Engineer: The target is an Enterobacterales protein containing an antitoxin Xre/MbcA/ParS-like toxin-binding domain: MSGVGSLNREDVHQLATQLFEGNESAAQKWCHEPNRALRWQPPEELMGSESGIQTVIALITRLEQGVYS

The starting binder is an antibody Fv: VH: QVQLVQSGAEVKKPGSSVKVSCKASGGKSSSSSTSWVRQAPGQGLEYLGYILFVIGWTNYNEKFKGRVTITADKSTSTAYMELSSLRSEDTAVYYCARFRSRYRNSPENTYVWGQGTMVTVSS VL: DVVMTQSPLSLPVTLGQPASISCRSSQSDPPEDDDIVLNWFQQRPGQSPRRLIYKTSPDSSGVPDRFSGSGSGTDFTLKISRVEAEDVGVYYCMQAQFLSYTFGQGTKLEIK

Here is the predicted structure of the unmutated complex.
Amino acid sequence: MSGVGSLNREDVHQLATQLFEGNESAAQKWCHEPNRALRWQPPEELMGSESGIQTVIALITRLEQGVYS
Amino acid sequence: QVQLVQSGAEVKKPGSSVKVSCKASGGKSSSSSTSWVRQAPGQGLEYLGYILFVIGWTNYNEKFKGRVTITADKSTSTAYMELSSLRSEDTAVYYCARFRSRYRNSPENTYVWGQGTMVTVSS
Amino acid sequence: DVVMTQSPLSLPVTLGQPASISCRSSQSDPPEDDDIVLNWFQQRPGQSPRRLIYKTSPDSSGVPDRFSGSGSGTDFTLKISRVEAEDVGVYYCMQAQFLSYTFGQGTKLEIK
């Protein structure tokens, strides 16, 4: 299934900023921190490919659903 | 306590289109997405697509690609679903659903469903 | 495209007895465990659906603890330890993965 337009790094940054309720600094920090859900890679490390970007966006979506592990 | 309130029932002729609205009320809720699901009489749930509010990105079920358009107005917390080239098999109740957009303070169920909008397509 | 297949499609159960509903994903190479978000929804007659299970746990308050989810990979199960009259309705699994959402066909639970 494809959406309207391609997903890119800016889309991840915008979604992460929303995750932190508008706090861009916290969102940027989160993007550069190792993340257990990403096999301890930072989200930034995955954003060199469309599939990596989709993986990060899926993670953001799960976090917004209120799941903390 | 967020509520999703949908526009009222519609009766449409084949070949026309319908646009259903879904407005969040009762809180400071800006969800990251709004999903649309339909249910024909006596049938199961069928996913239409969703929109990610902050970036306006949409994803559609391939079955409906080309006929469905989902949009949103972040300033009013309202999502819209438009289905074109209506046929009798599009007769269904159309639901919207949203997540609450709160990291660290959203520990429980955030899937809220609208009340449904009956769309009847008949000659 | 992922297809979610439920069984059984019709489930008559005696009050107080357990019930079990299966959901199978067509995903041939399932992602790592943390990437799969499976939901179970309940739709009582004449009502909008509600979420029962997010991943494997009952959703927030208002969902009885007699509901539980289990499973991994491509096979998932919803269990009701003791069916009550209020449990009548249709149960759907839904896979939320890679920004794609797919429902199973539904399982109609009825009291014998």

Where do they meet?

Analyst: Numbering each chain sequentially, the heavy CDR-H2 loop covers target Gly3, Leu7 and the helix around Leu15. CDR-H3 reaches target Glu21, Gln65 and Tyr68, while acidic light CDR-L1 residues pair with target Arg39 and Arg62. Every structure and every effect on binding here is a computed judgment, not a measurement.

Engineer: The start is our first reference. Is binding diminished in the light Asp35→Asn trial?

Analyst: No, it is predicted to be undiminished. This CDR-L1 residue trades a salt bridge with target Arg62 for a hydrogen bond, suggesting its charge is dispensable. With no gain, the reference stays.

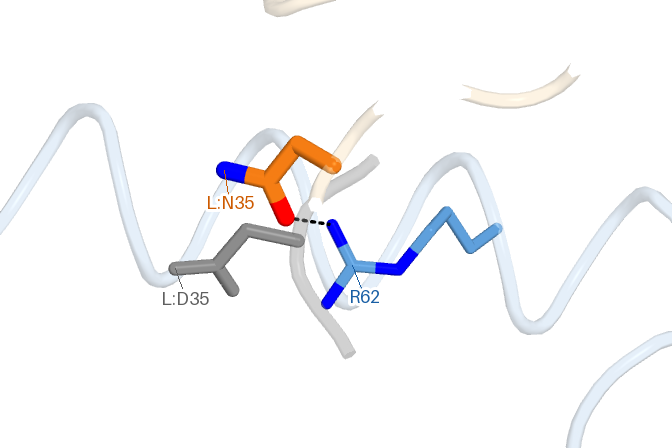
Light Asp35→Asn beside target Arg62, with the old side chain gray, the new one orange and target residues blue. Here and below, any dashes link polar atoms that lie close in one sampled model; the description keeps to bonds found in a majority of the models.

Engineer: Could heavy Trp57→Thr with heavy Arg104→Trp weaken the interaction?

Analyst: Yes, the pair likely weakens it. In the reference, heavy Trp57 lies against target Gly3 and Leu7, and heavy Arg104 makes a backbone hydrogen bond to target Tyr68. The variant cannot be placed reliably, and neither change can be blamed alone.

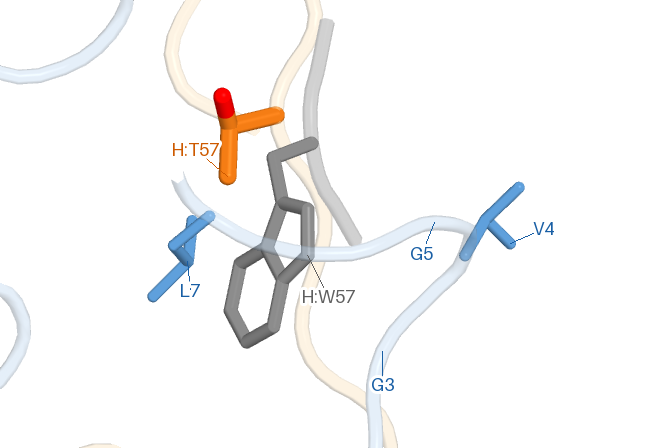
Heavy Trp57→Thr, overlaid on the earlier pose near target Gly3 and Leu7.

Engineer: Might the light Asp34→Glu variant bind more poorly?

Analyst: No; predicted binding is similar, and the reference stands. The CDR-L1 aspartate only grazes target Arg36, Ala37 and Arg62. The longer glutamate keeps the charge and merely brushes that last arginine.

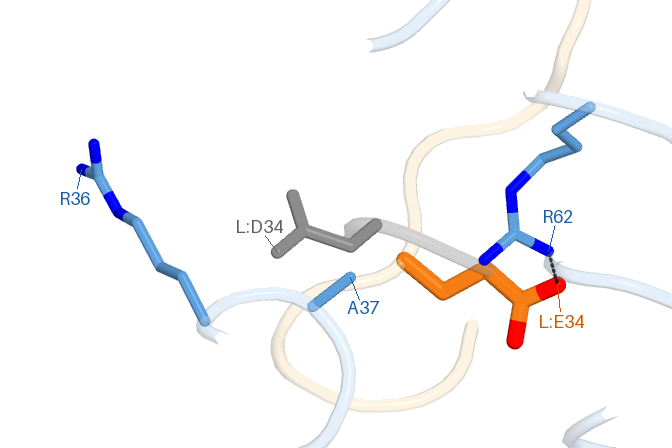
Light Asp34→Glu near target Arg36, Ala37 and Arg62.

Engineer: True or false: light Pro31→Tyr with light Phe98→Gly would cost some binding.

Analyst: False; it gains predicted binding and becomes the reference. Neither old residue has a consistent contact. Now light Tyr31 rests against target Arg39, and the backbone of light Gly98, in CDR-L3, hydrogen-bonds to target Arg62. The pose shifts, with heavy Thr58 bonding to the target Gly3 backbone and heavy Tyr103 leaving target Phe20. Adding a ring in one loop or removing bulk from the other could be responsible.

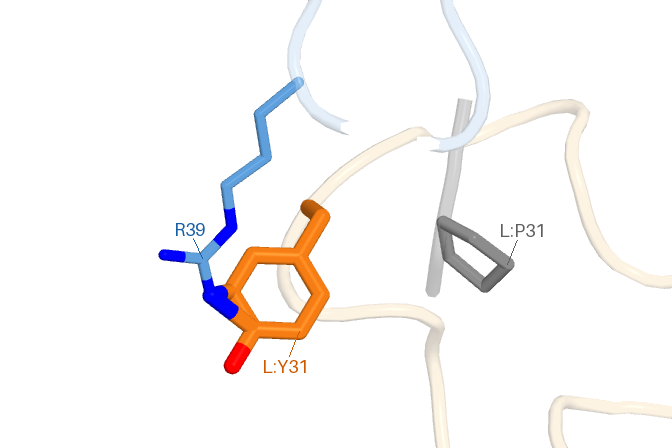
Light Pro31→Tyr beside target Arg39, with the old binder overlaid on the new pose.

Engineer: Does light Pro58→Met strengthen binding?

Analyst: No, modelled binding gets weaker. Neither residue at this CDR-L2 position holds onto the target, so the effect seems indirect. The pose moves: light Lys55 meets target Val67 and light Tyr101 meets target Gln65, but heavy Thr58 loses its bond to target Gly3. Proline's rigidity may help shape the loop.

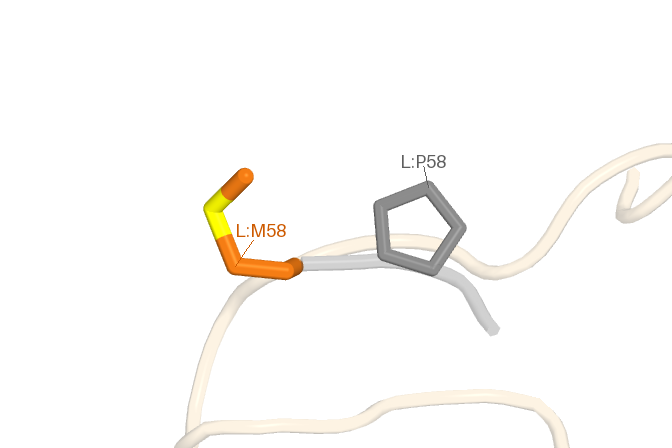
Light Pro58→Met, with no target residue near enough to show.

Engineer: What's the effect of heavy Tyr50→Ser with heavy Trp57→Asn?

Analyst: Negative, and strongly so in the prediction. Heavy Tyr50 has no regular target partner in the reference, while heavy Trp57 leans on target Leu7. The variant has no dependable pose. Replacing these CDR-H2 aromatics with small polar residues may remove both hydrophobic surface and support for the loop.

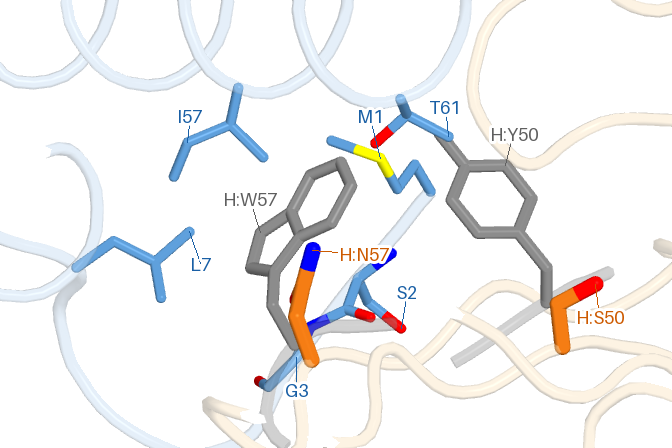
Heavy Tyr50→Ser and Trp57→Asn near target Met1, Gly3, Leu7 and Ile57.

Engineer: Is binding diminished with heavy Arg102→Ile and heavy Tyr111→Leu?

Analyst: Yes, computed binding is diminished. In CDR-H3, heavy Arg102 hydrogen-bonds to the backbones of target Leu19 and Tyr68, whereas isoleucine only skims target Val67 and Tyr68. Heavy position 111 loses a faint touch on target Gln65. Heavy Trp57 gains contact with target Gly3, but heavy Thr58 loses its bond there. The missing hydrogen bonds are a plausible cause.

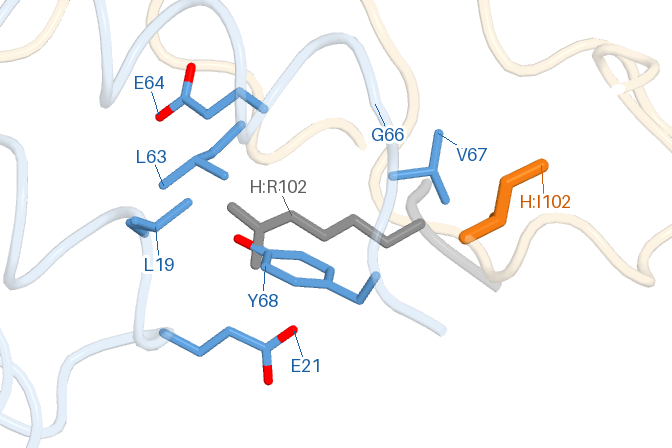
Heavy Arg102→Ile among target Leu19, Glu21, Val67 and Tyr68.

Engineer: Could heavy Ile55→Val with heavy Arg102→Gly weaken the interaction?

Analyst: Yes, weakening is predicted. The CDR-H2 valine keeps isoleucine's contacts with target Asp11 and Leu15 and adds Gln14. Glycine gives up the arginine's hydrogen bonds and hardly reaches target Leu19, and the heavy Thr58 bond disappears again. That points toward heavy position 102, though no trial changes it alone.

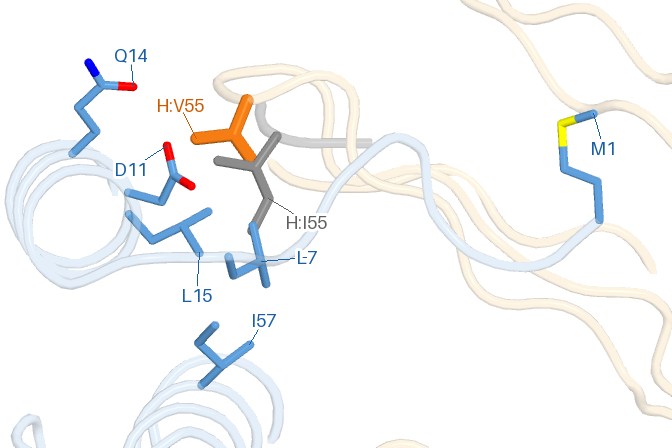
Heavy Ile55→Val against target Asp11, Gln14 and Leu15.

Engineer: Might heavy Ile55→Val with light Tyr31→Glu bind more poorly?

Analyst: Yes, much poorer binding is expected. The reference has heavy Ile55 on target Asp11 and Leu15, and light Tyr31 on target Arg39; the variant's placement is too uncertain to compare. Glutamate might seem suited to a nearby arginine, but it removes a ring and adds charge to an already acidic loop. The valine may also contribute.

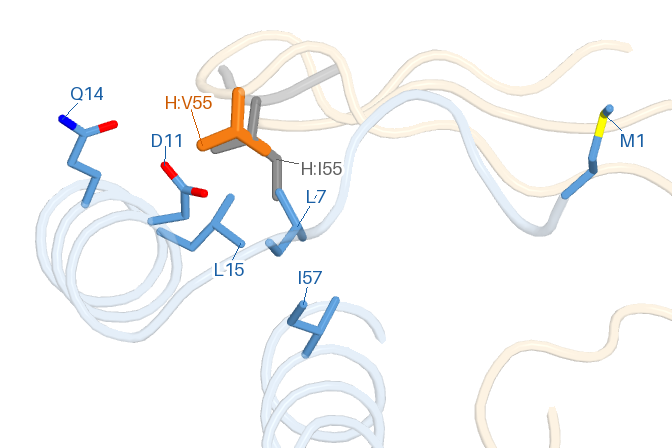
Heavy Ile55→Val near target Leu7, Asp11 and Leu15.

Engineer: True or false: heavy Tyr103→Val with light Tyr31→Trp would cost some binding.

Analyst: False; predicted binding is retained, and the reference is unchanged. In a shifted pose, tryptophan exchanges tyrosine's contact with target Arg39 for target Ala37, Thr55, Ala58, Leu59 and Arg62. Light Glu32 settles against target Ala37 and salt-bridges target Arg39. Meanwhile, heavy position 103 leaves target Tyr68 and just brushes Ser69. Gains and losses may cancel.

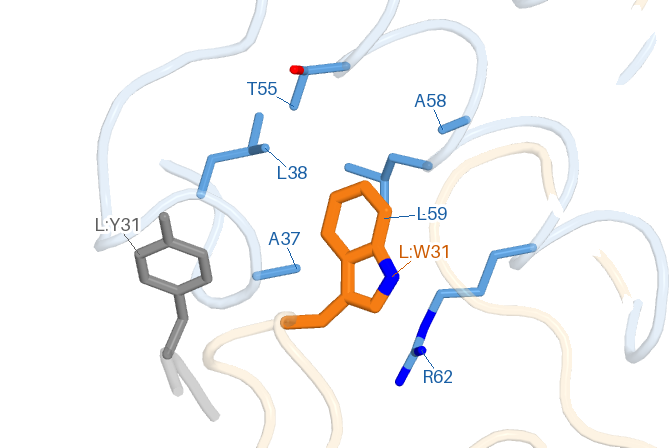
Light Tyr31→Trp near target Ala37, Leu59 and Arg62, with the old binder overlaid on the new pose.

Engineer: Does heavy Trp57→Thr with heavy Arg104→Tyr strengthen binding?

Analyst: No, predicted binding gets far weaker. The changes replace the ring on target Leu7 and an arginine that lies along target Val67 and Tyr68, bonding backbone to backbone with the latter. No trustworthy pose emerges to show what the new residues do.

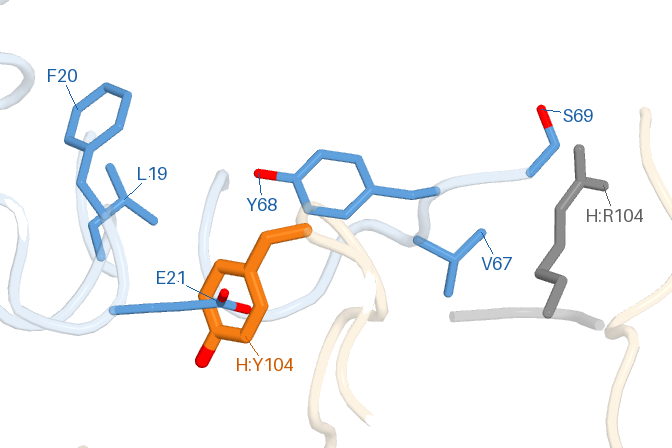
Heavy Arg104→Tyr, overlaid on the earlier pose near target Val67, Tyr68 and Ser69.

Engineer: What's the effect of heavy Trp57→Gln?

Analyst: Negative, as computed. With only the tryptophan on target Leu7 replaced, the binder again lacks a reliable placement, so this trial isolates the position. Threonine, asparagine and glutamine all lack its broad hydrophobic face, which probably helps seat the target's N-terminal loop.

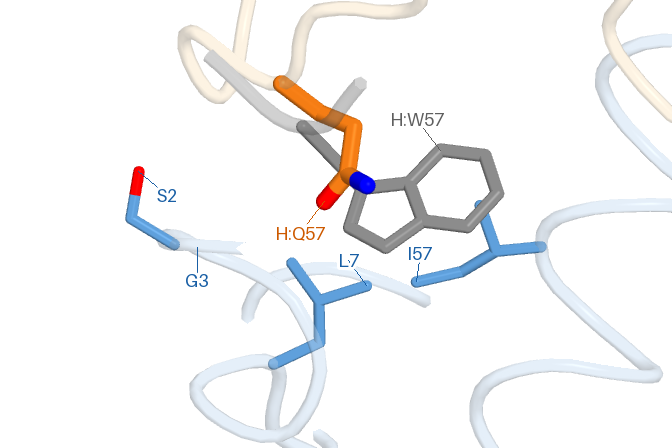
Heavy Trp57→Gln near target Ser2, Gly3, Leu7 and Ile57.

Engineer: Is binding diminished with heavy Phe99→Tyr and light Tyr31→Leu?

Analyst: No; it is predicted to be enhanced, and this becomes the reference. In CDR-H3, phenylalanine sits against target Glu64 and Gln65; tyrosine stays on that glutamine and adds a hydrogen bond to it. Light position 31 moves from target Arg39 to Leu59 and Arg62, where leucine plausibly suits a nonpolar neighbor and arginine's aliphatic stem. Light Glu32 gains a backbone bond with target Ala37, while heavy Thr58 loses its bond to target Gly3, so that bond seems dispensable. Either change could supply the benefit.

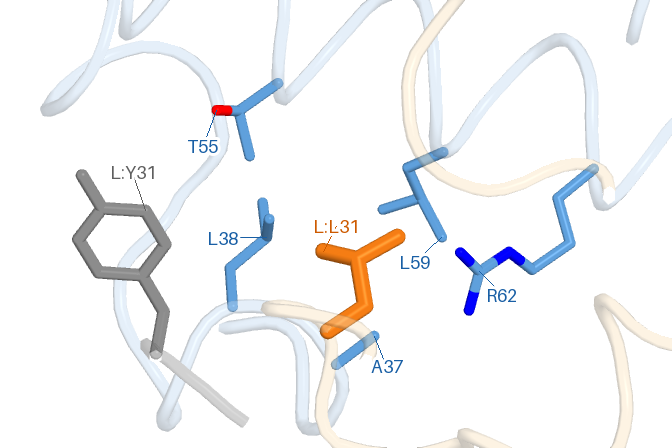
Light Tyr31→Leu near target Leu59 and Arg62, with the old binder overlaid on the new pose.

Engineer: Could heavy Tyr103→Ile weaken the interaction?

Analyst: Unlikely; it is expected to strengthen it, and the change joins the reference. The tyrosine by now has no lasting contact, and isoleucine only grazes target Tyr68 and Ser69. However, neighboring heavy Arg102 gains backbone-to-backbone bonds with target Val67 and Ser69, and heavy Asn59 meets target Met1. Heavy Leu52 leaves target Leu15, and light Tyr54 leaves target Gly66. The benefit may come from how CDR-H3 aligns with the target's tail.

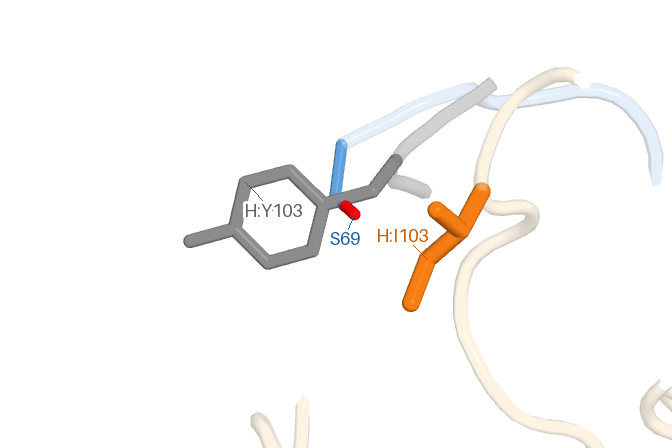
Heavy Tyr103→Ile beside target Ser69, with the old binder overlaid on the new pose.

Engineer: Might light Asp35→Asn, made on this reference, bind more poorly?

Analyst: No; similar binding is expected, and the change is not kept. Neither residue engages the target steadily here. Heavy Arg102 loses a backbone hydrogen bond to target Ser69, apparently at little cost.

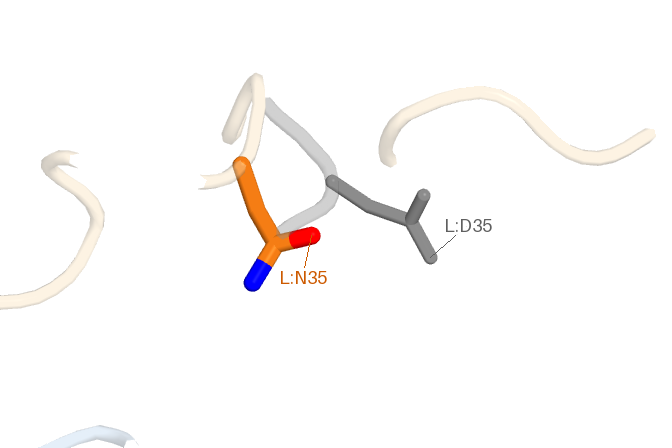
Light Asp35→Asn, with no target residue close enough to draw.

Engineer: True or false: heavy Ile55→Val with light Glu32→Pro would cost some binding.

Analyst: True, some predicted binding is lost. Valine preserves the contacts with target Asp11, Gln14 and Leu15. Proline still touches target Arg39, but has neither a charge nor a backbone NH, and the salt bridge there and the bond to target Ala37 vanish. Heavy Arg102 also loses its backbone pairing with the tail and slides from target Tyr68 to Val67. A new salt bridge from light Asp34 to target Arg62 evidently does not compensate.

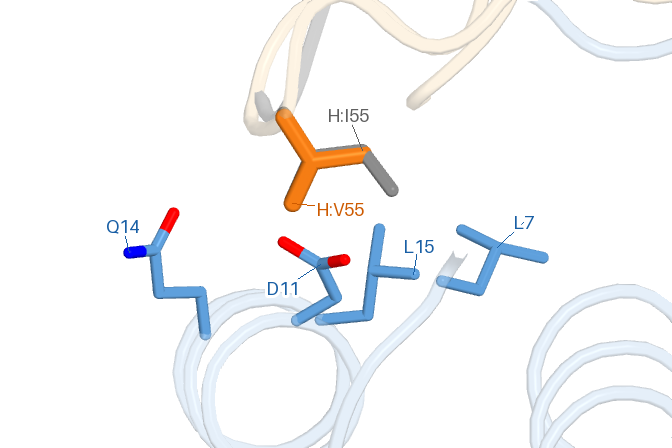
Heavy Ile55→Val beside target Leu7, Asp11, Gln14 and Leu15.

Engineer: Does light Val37→Phe strengthen binding?

Analyst: No, modelled binding stays about the same, so valine remains. Either CDR-L1 side chain rests on target Arg62, and the larger ring finds no new partner. Heavy Arg102 drops a backbone bond to target Ser69.

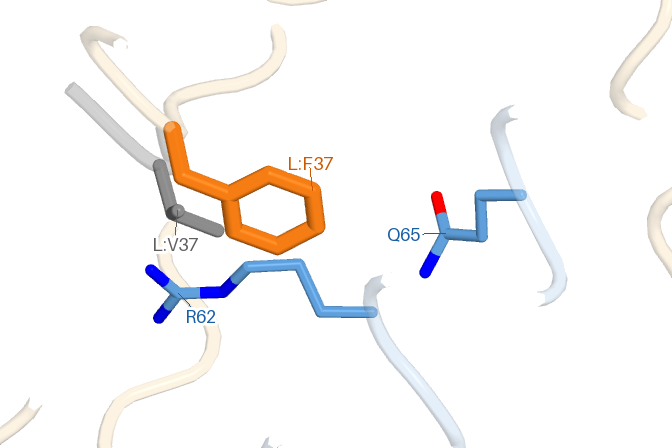
Light Val37→Phe near target Arg62 and Gln65.

Engineer: Which design comes out best overall?

Analyst: The one carrying heavy Phe99→Tyr and Tyr103→Ile with light Pro31→Leu and Phe98→Gly. Its predicted binding is far better than the start's, with moderate confidence in the interface: VH: QVQLVQSGAEVKKPGSSVKVSCKASGGKSSSSSTSWVRQAPGQGLEYLGYILFVIGWTNYNEKFKGRVTITADKSTSTAYMELSSLRSEDTAVYYCARYRSRIRNSPENTYVWGQGTMVTVSS VL: DVVMTQSPLSLPVTLGQPASISCRSSQSDPLEDDDIVLNWFQQRPGQSPRRLIYKTSPDSSGVPDRFSGSGSGTDFTLKISRVEAEDVGVYYCMQAQGLSYTFGQGTKLEIK

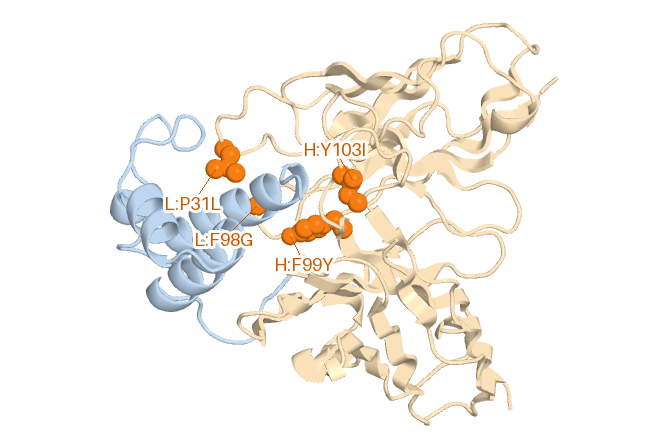
The final complex, with the target pale blue, the binder pale orange and side chains that differ from the start as orange spheres.

Engineer: What does this target want from a binder?

Analyst: The predictions favor a binder that holds both ends of the target and the helix around its Arg62. At the N-terminus, they favor tryptophan at heavy 57 against target Gly3 and Leu7, with heavy residues 58 to 60 hydrogen-bonding to the nearby target backbone. Heavy Val54 and Ile55 cover the helix around target Gln14.

Toward the C-terminus, they favor heavy Arg102 pairing with the backbone of target Val67 and Ser69, isoleucine over tyrosine at heavy 103, and heavy Arg104 on target Tyr68. Heavy Tyr99 offers a ring and a hydroxyl near target Glu64 and Gln65, bonding to the glutamate in the final model.

On the light chain, they favor a hydrophobic residue at 31 against target Leu59, glutamate at 32 for target Arg39, and acidic light Asp29 and Asp33 around target Arg62. Light Gly98, light Leu31 and heavy Tyr99 each arrive in paired changes, so their separate value is uncertain.

The clearest thing to avoid is a smaller polar residue at heavy 57, and methionine at light 58 is also disfavored. Paired trials argue more tentatively against removing heavy Arg102, shortening heavy Ile55, or putting glutamate at light 31 or proline at light 32. The changes tried at light 34, 35 and 37 make little predicted difference.